Side-chain swaps in a minibinder for a streptococcal HNH protein

How can a small helical binder cover a surface that mixes positive charges, polar loops and small nonpolar patches? Each calls for different chemistry, and any polar group that gives up water at the interface needs a partner in exchange. The target here is an HNH endonuclease signature motif containing protein from Streptococcus, possibly just one domain of it.

Target sequence: MKDATRQDLTNQFVESSFNGNLIKEYVKDVKLNTNRNIPNNQIEELKNTLRLREYEKISPVEVAKHRAEFNRLKNSLIDEWELKTGQTWPTYSEDVIGTNGNVVRKAGSKYDAHHIIENSYGGNNEWWNIHPARFPNEHQAGIHRAGSPARELFN

Starting binder, 77 residues: QLSYEDYYEMLKAQKPILEKEYKIALKKVGPGDPNVQDMKLLMDVIKEFLEYEGYPDEAKELLLAAKELMEKIKKNN

A model of the two together, with the target as the first chain:
């Protein structure tokens, strides 16, 4: 049962809520906007989860619960990400100043973690589903810019 | 209607009031109560929302979550 059950689950294609060509375009766009690679072992984990799980949009309150869980796990997930990818998670070299003049990200703090499968869809809190993205230029103005593959995919 | 700055100042002002209400409820019914859990989650959301000062697109989902939690807590009180 173990191997046959695993084989059946692996061979079962759960109908994806995401267009496969759009996902490929999105992953390329994430790499370009962050100027940071997503290595093959991370890509394989993303392919596996999309074969095994159907992702659906969740309510704002459920997103909040999911974010709270991520925040508890963040440091350990970043450590695992560094181990698995061979990369170093970047930190802010200078304070990021908000429009009201306050420091919104301190120099020395870690870049924000972008969930490749987004929090709004319950994207997994796993090392393979995070990617560093500088607030706000790589993330809000980059990955999430108007007309981006991310906006089309996770609308 | 209301701007991001309006919501920021409203939640900043509400935070200590909501913290007091949370502490009272926690003492009265304990941490396992679903309404107390929602109040705790609301506190987490407001804290995070206030950390996105000046970046309203990033904070939009947090604001929506805060509004929904406040409405849910009112209905269940």
């Amino acid at each position: 049962m173990k191997d046959a059950t695993r084989q059946d689950l692996t061979n079962q294609f759960v109908e994806s809520s995401f267009n496969g060509n759009l996902i490929k375009e999105y992953v390329k766009d994430v790499k370009l906007n962050t100027n940071r690679n997503i290595p093959n072992n991370q890509i394989e984990e993303l392919k596996n989860t999309l074969r095994l799980r159907e992702y659906e949009k969740i309510s704002p309150v459920e997103v909040a619960k999911h974010r709270a869980e991520f925040n508890r796990l963040k440091n350990s997930l970043i450590d695992e990400w560094e181990l698995k990818t061979g990369q170093t998670w970047p930190t802010y070299s200078e304070d990021v100043i908000g429009t009201n003049g306050n420091v919104v990200r301190k120099a020395g703090s870690k870049y924000d973690a972008h969930h490749i499968i987004e929090n709004s869809y319950g994207g997994n809190n796993e090392w393979w589903n995070i990617h560093p993205a500088r607030f706000p230029n790589e993330h809000q103005a980059g990955i999430h810019r108007a007309g981006s593959p991310a906006r089309e995919l996770f609308n | 209607q209301l701007s991001y700055e309006d919501y920021y100042e409203m939640l900043k002002a509400q935070k200590p009031i909501l913290e007091k209400e949370y502490k009272i409820a926690l003492k009265k019914v304990g941490p396992g109560d679903p309404n107390v859990q929602d109040m705790k989650l609301l506190m987490d959301v407001i804290k995070e929302f206030l950390e996105y000062e000046g970046y309203p697109d990033e904070a939009k989902e947090l604001l929506l979550a805060a509004k929904e939690l406040m409405e849910k807590i009112k209905k269940n009180n």

All structures and binding effects here are computed, not measured, and may be mistaken. Each round alters the working design, meaning the best so far, and is compared with it. Swaps are always in the binder.

1. Q: What does Glu58Asp do in helix 3? A: The variant ranks far lower and is dropped. Glu58 hydrogen-bonds to and rests against target Gln140, whereas the variant has no reliable docked arrangement. Aspartate keeps the charge but is one carbon shorter, so reach may matter in this setting.

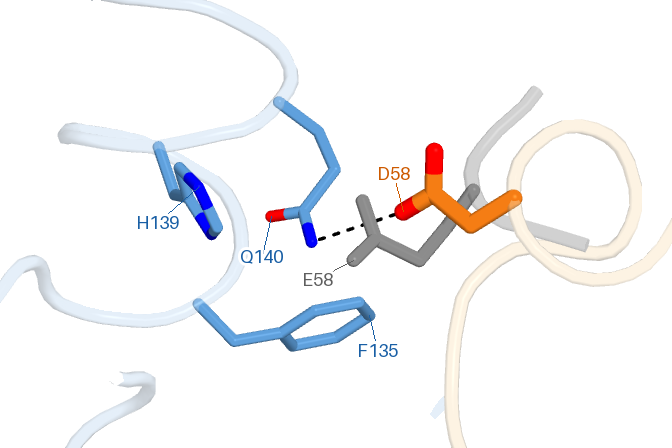
Glu58Asp near target Phe135, His139 and Gln140, with the old side chain gray, the new one orange and target residues blue. These views use one predicted model apiece and draw its polar contacts as dashes; a bond that most other predictions lack is treated as absent in the text.

2. Q: How does Lys72Arg, late in helix 3, fare? A: The modelled interaction gets stronger, and this becomes the working design. Lys72 has no lasting contact, but arginine lies against target Val61. That added packing plausibly outweighs bringing a positive charge near target Lys65.

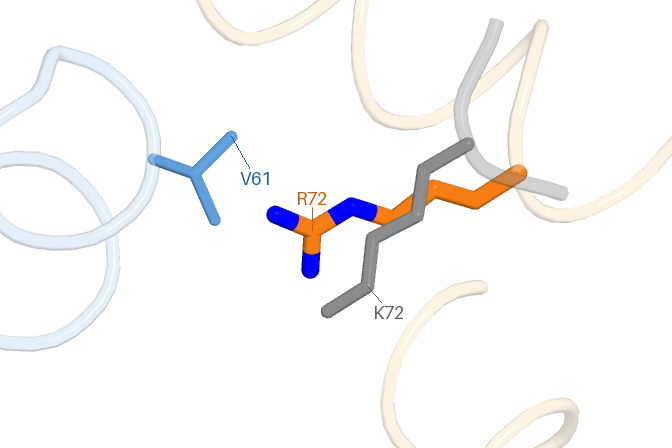
Lys72Arg beside target Val61.

3. Q: What follows from Leu41Arg in helix 2? A: It ranks far lower, so leucine stays. Leu41 nestles against target Ala64 and Lys65, and with arginine the binder finds no convincing placement. A long, charged side chain probably suits this small nonpolar seat poorly, especially beside a lysine.

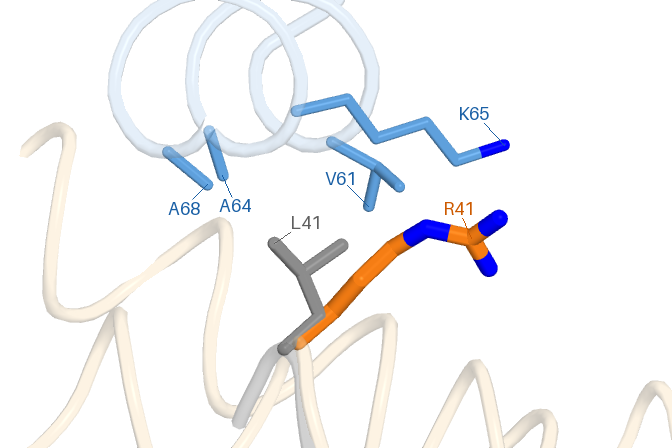
Leu41Arg laid onto the earlier design's pose, with target Val61, Ala64, Lys65 and Ala68.

4. Q: And Asp57Gly in helix 3? A: This variant is predicted to bind more weakly and is set aside. Asp57 forms a salt bridge with target Arg151, while glycine makes no steady contact. The backbone hydrogen bond from binder Glu51 to target Arg105 also disappears. Losing the charge pair is a likely cost, and glycine may loosen the helix too.

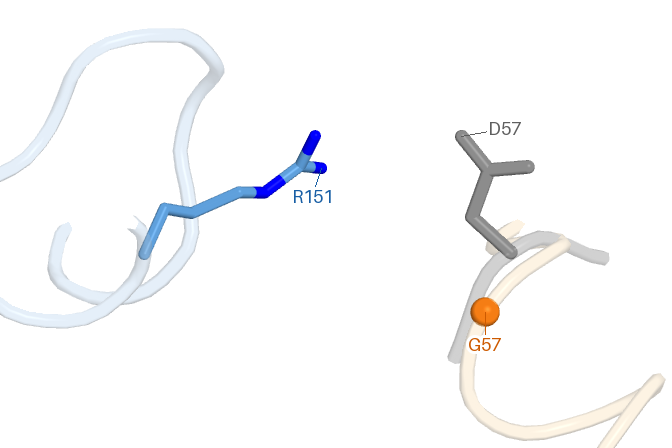
Asp57Gly beside target Arg151.

5. Q: What about Tyr8Phe + Asp57Glu, in helices 1 and 3? A: The pair ranks lower and is not kept. Without its hydroxyl, residue 8 loses its faint contact with target Asn102. Glu57 is still acidic but only grazes target Arg151, and binder Glu53 comes away from target Val104. The salt bridge may depend on aspartate's length, though either swap could be responsible.

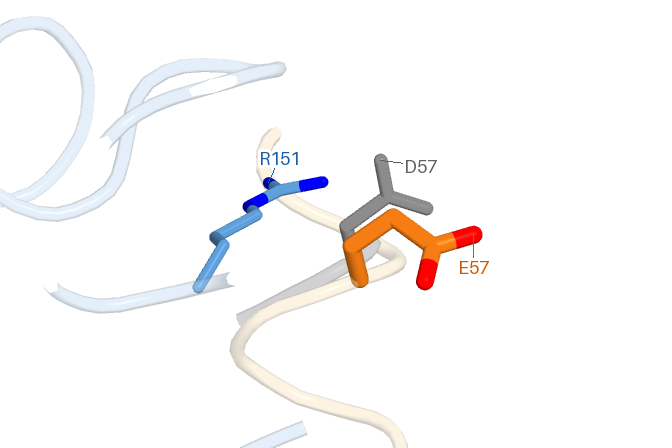
Asp57Glu beside target Arg151.

6. Q: How does Leu41Lys compare? A: It ranks far lower and is discarded. Leucine's fit against target Ala64 and Lys65 gives way to an uncertain docking. Lysine is slimmer than arginine but shares its charge, which strengthens the inference that this spot favors a nonpolar side chain.

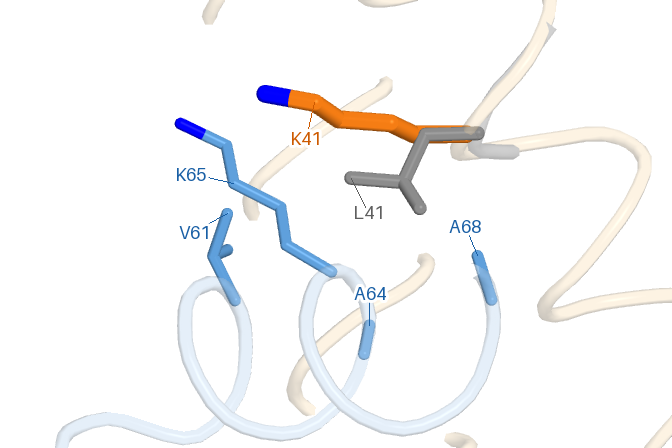
Leu41Lys laid onto the earlier design's pose, with target Val61, Ala64, Lys65 and Ala68.

7. Q: What happens with Leu41Asn + Glu53Arg? A: The design ranks far lower, and neither swap stays. Glu53, in the loop after binder helix 2, hydrogen-bonds to target Asn100 and Asn102 and lies against Gly98 and Val104. Arginine reverses its charge, while asparagine puts a polar group at Leu41's nonpolar seat. No dependable complex emerges, and the two effects cannot be separated.

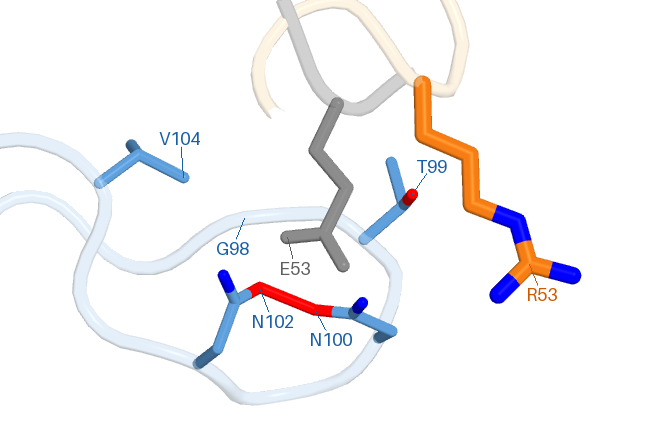
Glu53Arg with target Gly98, Thr99, Asn100, Asn102 and Val104.

8. Q: What does Leu69Met change in helix 3? A: The modelled interaction gets weaker, so Leu69 remains. Leucine sits against target Val61, which methionine only brushes here. Both are nonpolar, but the branched, less flexible leucine may hold this contact more consistently.

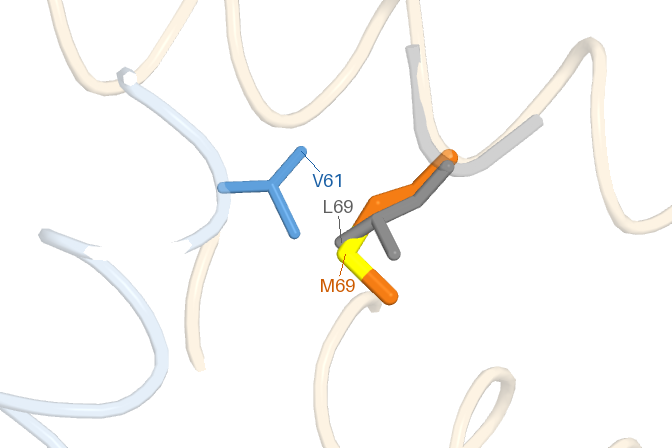
Leu69Met beside target Val61.

9. Q: How does Glu58Asp + Leu62His fare in helix 3? A: The pair is predicted to bind more tightly and becomes the working design. In the preceding design, Glu58 touches target Gln140 and forms a salt bridge with Arg151. Asp58 keeps the Gln140 contact but hydrogen-bonds to target His144 instead. His62 packs against target Arg67, as leucine does, and adds a hydrogen bond to it. Elsewhere, binder Tyr8 and Glu48 gain hydrogen bonds to target Asn102 and Asn71 respectively, and binder Asp57 settles against Arg151. Since Glu58Asp alone ranks far lower in round 1, its effect seems to depend on its surroundings, though His62 is never tested alone.

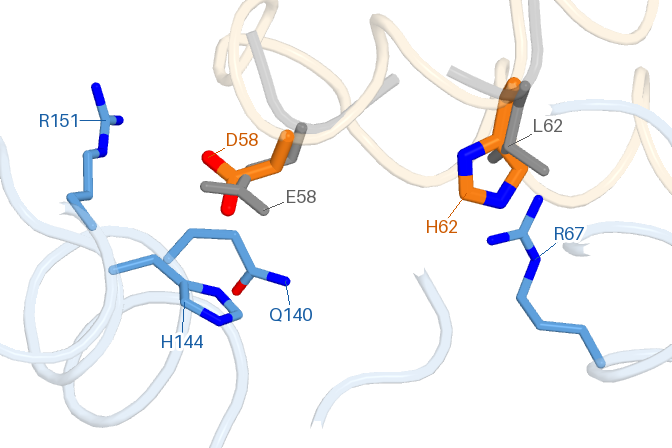
Glu58Asp + Leu62His with target Arg67, Gln140, His144 and Arg151.

10. Q: What comes of Glu53Leu + Glu61Asp? A: Predicted binding is weaker, and both are dropped. Glu53 hydrogen-bonds to the backbone of target Thr99 and Asn100, and to Asn102. Leucine still touches Thr99 and Asn100, but hydrogen-bonds only through its own backbone, to Thr99. In helix 3, Glu61 lies on target Pro60 and Val63, while the shorter aspartate just skims Pro60 and Ser120. The hydrogen bonds from binder Tyr8 and Glu48 go too, and a new salt bridge from binder Glu51 to target Arg105 apparently cannot compensate.

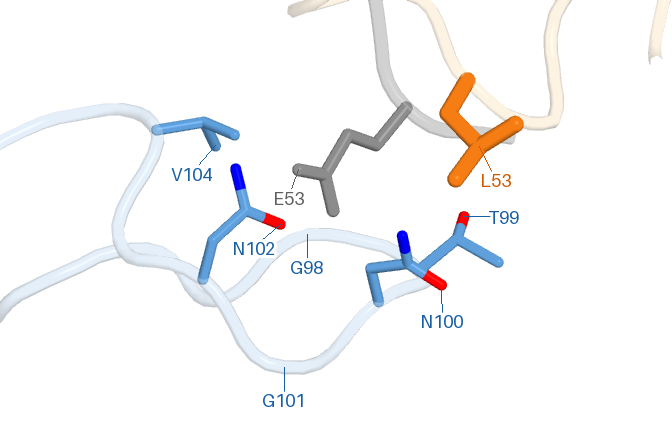
Glu53Leu with target Gly98 through Asn102 and Val104.

11. Q: What is the effect of Leu41Phe + Glu53Phe? A: The result ranks far lower and is not carried forward. No trustworthy pose remains. A ring may crowd Leu41's place on target Ala64 and Lys65, and at 53 it cannot replace the carboxylate's hydrogen bonds to the target loop. Either problem could be enough.

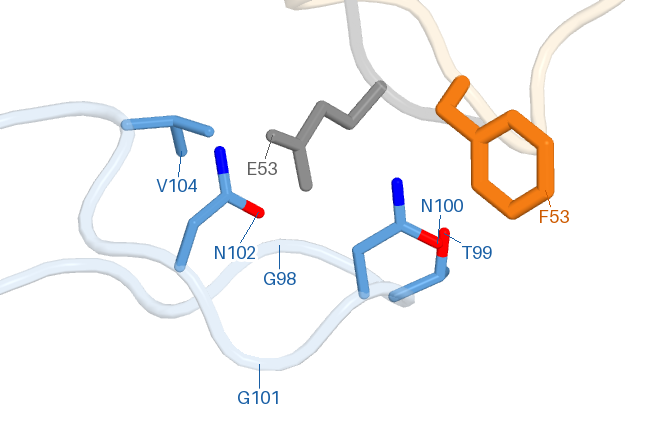
Glu53Phe with target Gly98 through Asn102 and Val104.

12. Q: How about Glu48Asp + Glu53Ile? A: The modelled interaction gets much weaker, so the working design stands. Glu48, in helix 2, forms a salt bridge with target Arg67 and a hydrogen bond with Asn71, but aspartate scarcely reaches Arg67. Ile53 trades the loop hydrogen bonds for a glancing touch on target Thr99, and binder Asp58 loses its bond to target His144. Shorter reach and lost polarity may both contribute.

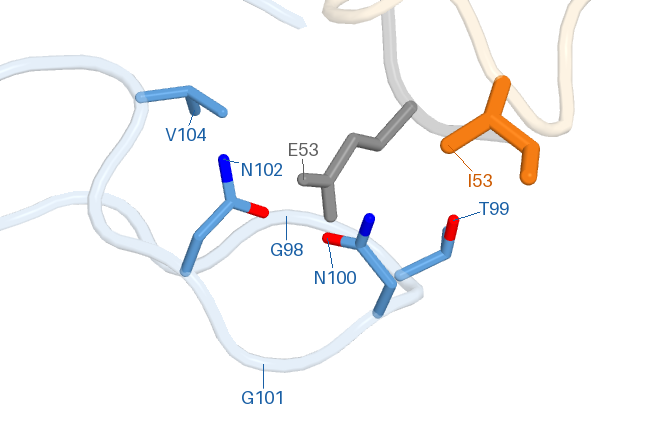
Glu53Ile with target Gly98 through Asn102 and Val104.

13. Q: What does Tyr8Ile + Leu41Arg do? A: It ranks far lower and is dropped. Tyr8 now touches target Asn100 and hydrogen-bonds to Asn102, a bond isoleucine's side chain cannot make. Arginine again replaces the leucine on target Ala64 and Lys65, and the docking is unresolved. Leu41Arg does this alone in round 3, so little is learned about Ile8.

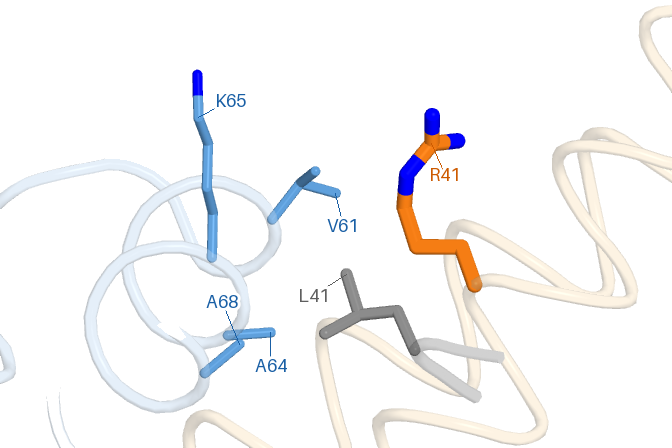
Leu41Arg with target Val61, Ala64, Lys65 and Ala68.

14. Q: Where does Glu53Tyr + Leu69Met land? A: It ranks lower, and neither swap is adopted. Like Leu53, Tyr53 touches target Thr99 and Asn100 with only a backbone hydrogen bond to Thr99, so its hydroxyl does not stand in for the carboxylate. Binder Tyr8 and Glu48 again lose their hydrogen bonds. Met69 keeps leucine's contact with target Val61 this time, but its lower rank in round 8 means it may share the cost.

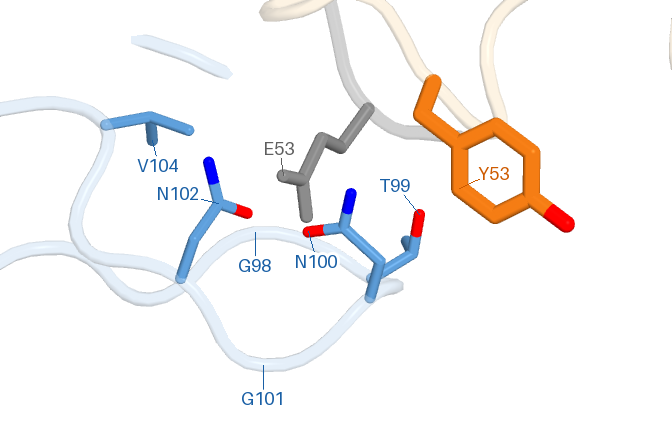
Glu53Tyr with target Gly98 through Asn102 and Val104.

15. Q: What follows from Glu48Pro + Glu61Arg? A: The pair ranks far lower and is set aside, with no credible placement on the target. Proline removes the acid that meets target Arg67 and Asn71, and may distort helix 2. Arginine brings bulk and opposite charge where Glu61 rests on target Pro60 and Val63. Their separate contributions are unknown.

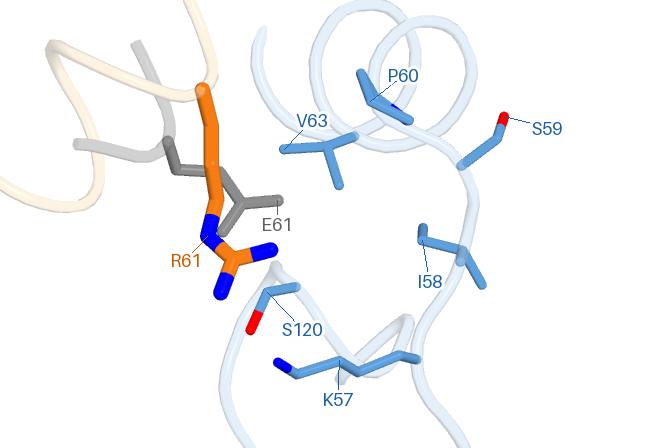
Glu61Arg with target Lys57 through Pro60, Val63 and Ser120.

16. Q: How does the binder's loop respond to Glu53Ala + Tyr55Pro? A: The variant is predicted to bind much more weakly and is not kept. Ala53 touches target Val104 and Phe135 but makes none of glutamate's hydrogen bonds. Tyr55 spreads across target Phe135, Pro136 and Gln140, whereas proline reaches only Gln140. The loop thus loses both polar pairing and aromatic coverage, which together could explain the drop.

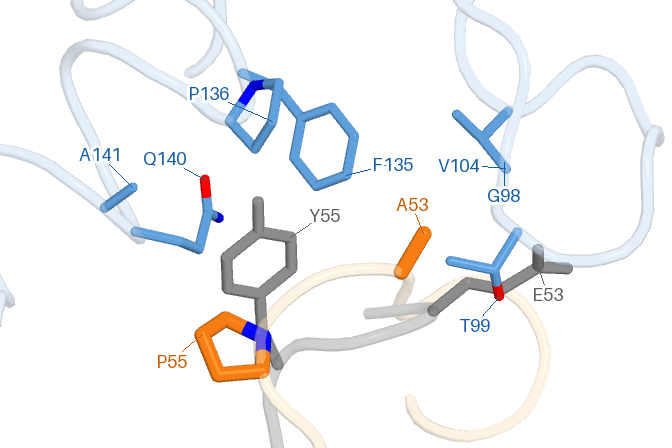
Glu53Ala + Tyr55Pro with target Gly98, Thr99, Val104, Phe135, Pro136, Gln140 and Ala141.

17. Q: What happens with Glu51Ala + Leu69Phe, in helices 2 and 3? A: The modelled interaction gets much weaker, and the pair is dropped. Glu51 only brushes target Val104, Arg105 and Phe135, and alanine has no stable contact. Phe69 still meets target Val61, but the binder shifts. Binder Asp38 gains a salt bridge to target Lys65, while binder Glu48 loses its own to target Arg67. The larger ring may drive the shift, though it is not tested alone.

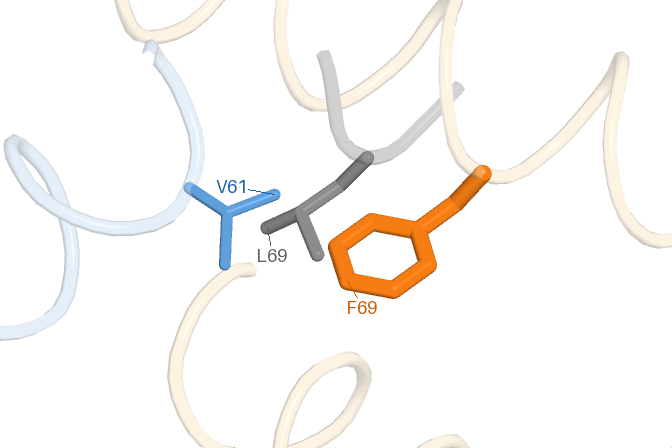
Leu69Phe beside target Val61, with the old binder laid onto the new pose.

18. Q: What does Glu51Ala + Tyr52Val do where helix 2 meets the loop? A: The pair ranks higher and becomes the working design. Ala51 replaces glutamate's faint contacts with a backbone hydrogen bond to target Arg105, and Val52 keeps tyrosine's contact with target Gln140. Smaller side chains may let the backbone settle more favorably. However, binder Glu48 and His62 lose their salt bridge and hydrogen bond to target Arg67, now simply packing against it. The contacts do not fully explain the gain, and neither swap can take sole credit.

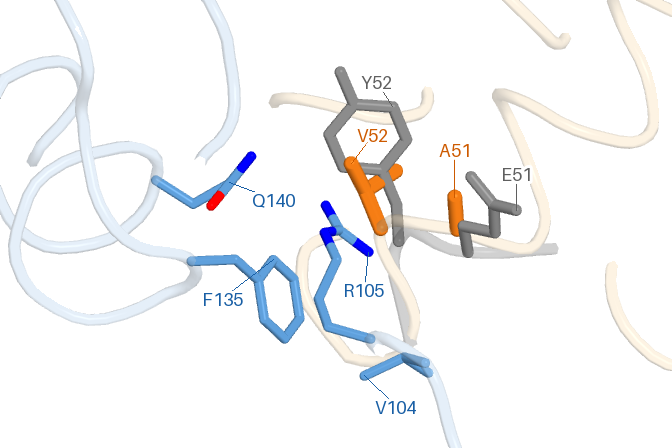
Glu51Ala + Tyr52Val with target Val104, Arg105, Phe135 and Gln140.

The best design overall carries Glu51Ala + Tyr52Val + Glu58Asp + Leu62His + Lys72Arg. It ranks far higher than the start, and its interface is predicted with confidence.

Final sequence: QLSYEDYYEMLKAQKPILEKEYKIALKKVGPGDPNVQDMKLLMDVIKEFLAVEGYPDDAKEHLLAAKELMERIKKNN

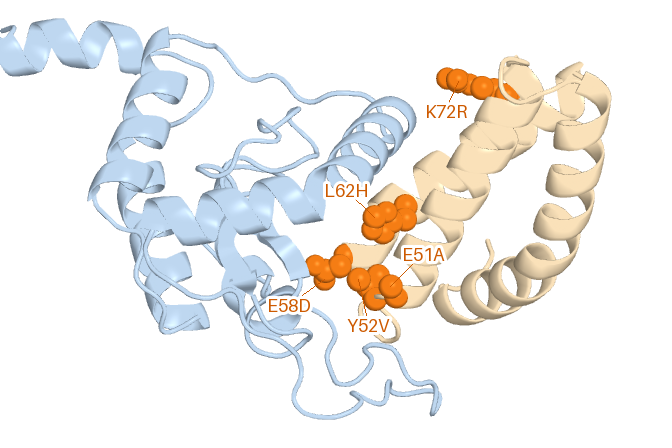
The final complex, with the target pale blue, the binder pale orange and side chains that differ from the start as orange spheres.

What does this target want from a binder? Along the target helix that carries Pro60, Val61, Ala64 and Lys65, the predictions favor close packing. That means leucine at binder positions 41 and 69, with arginine at 72 reaching Val61. Binder Glu61, Leu64, Ala65 and Glu68 also cover this helix, though the last three are untested.

Polar regions appear to favor well-placed acids: binder Asp57 for target Arg151, Glu53 for the loop around Asn100, and Glu48 for Arg67 and Asn71. Binder Tyr8 adds a hydrogen bond to target Asn102, and binder Tyr55 covers target Phe135 and Pro136. The evidence for 8, 48, 53, 55 and 61 comes only from paired swaps. Likewise, Asp58 with His62, and Ala51 with Val52, are favored as pairs.

The predictions argue against positive charge at 41, glycine at 57, methionine at 69 and, less certainly, removing the carboxylate at 53. They also caution against treating aspartate and glutamate as interchangeable, since the preferred length seems to depend on both position and neighbors.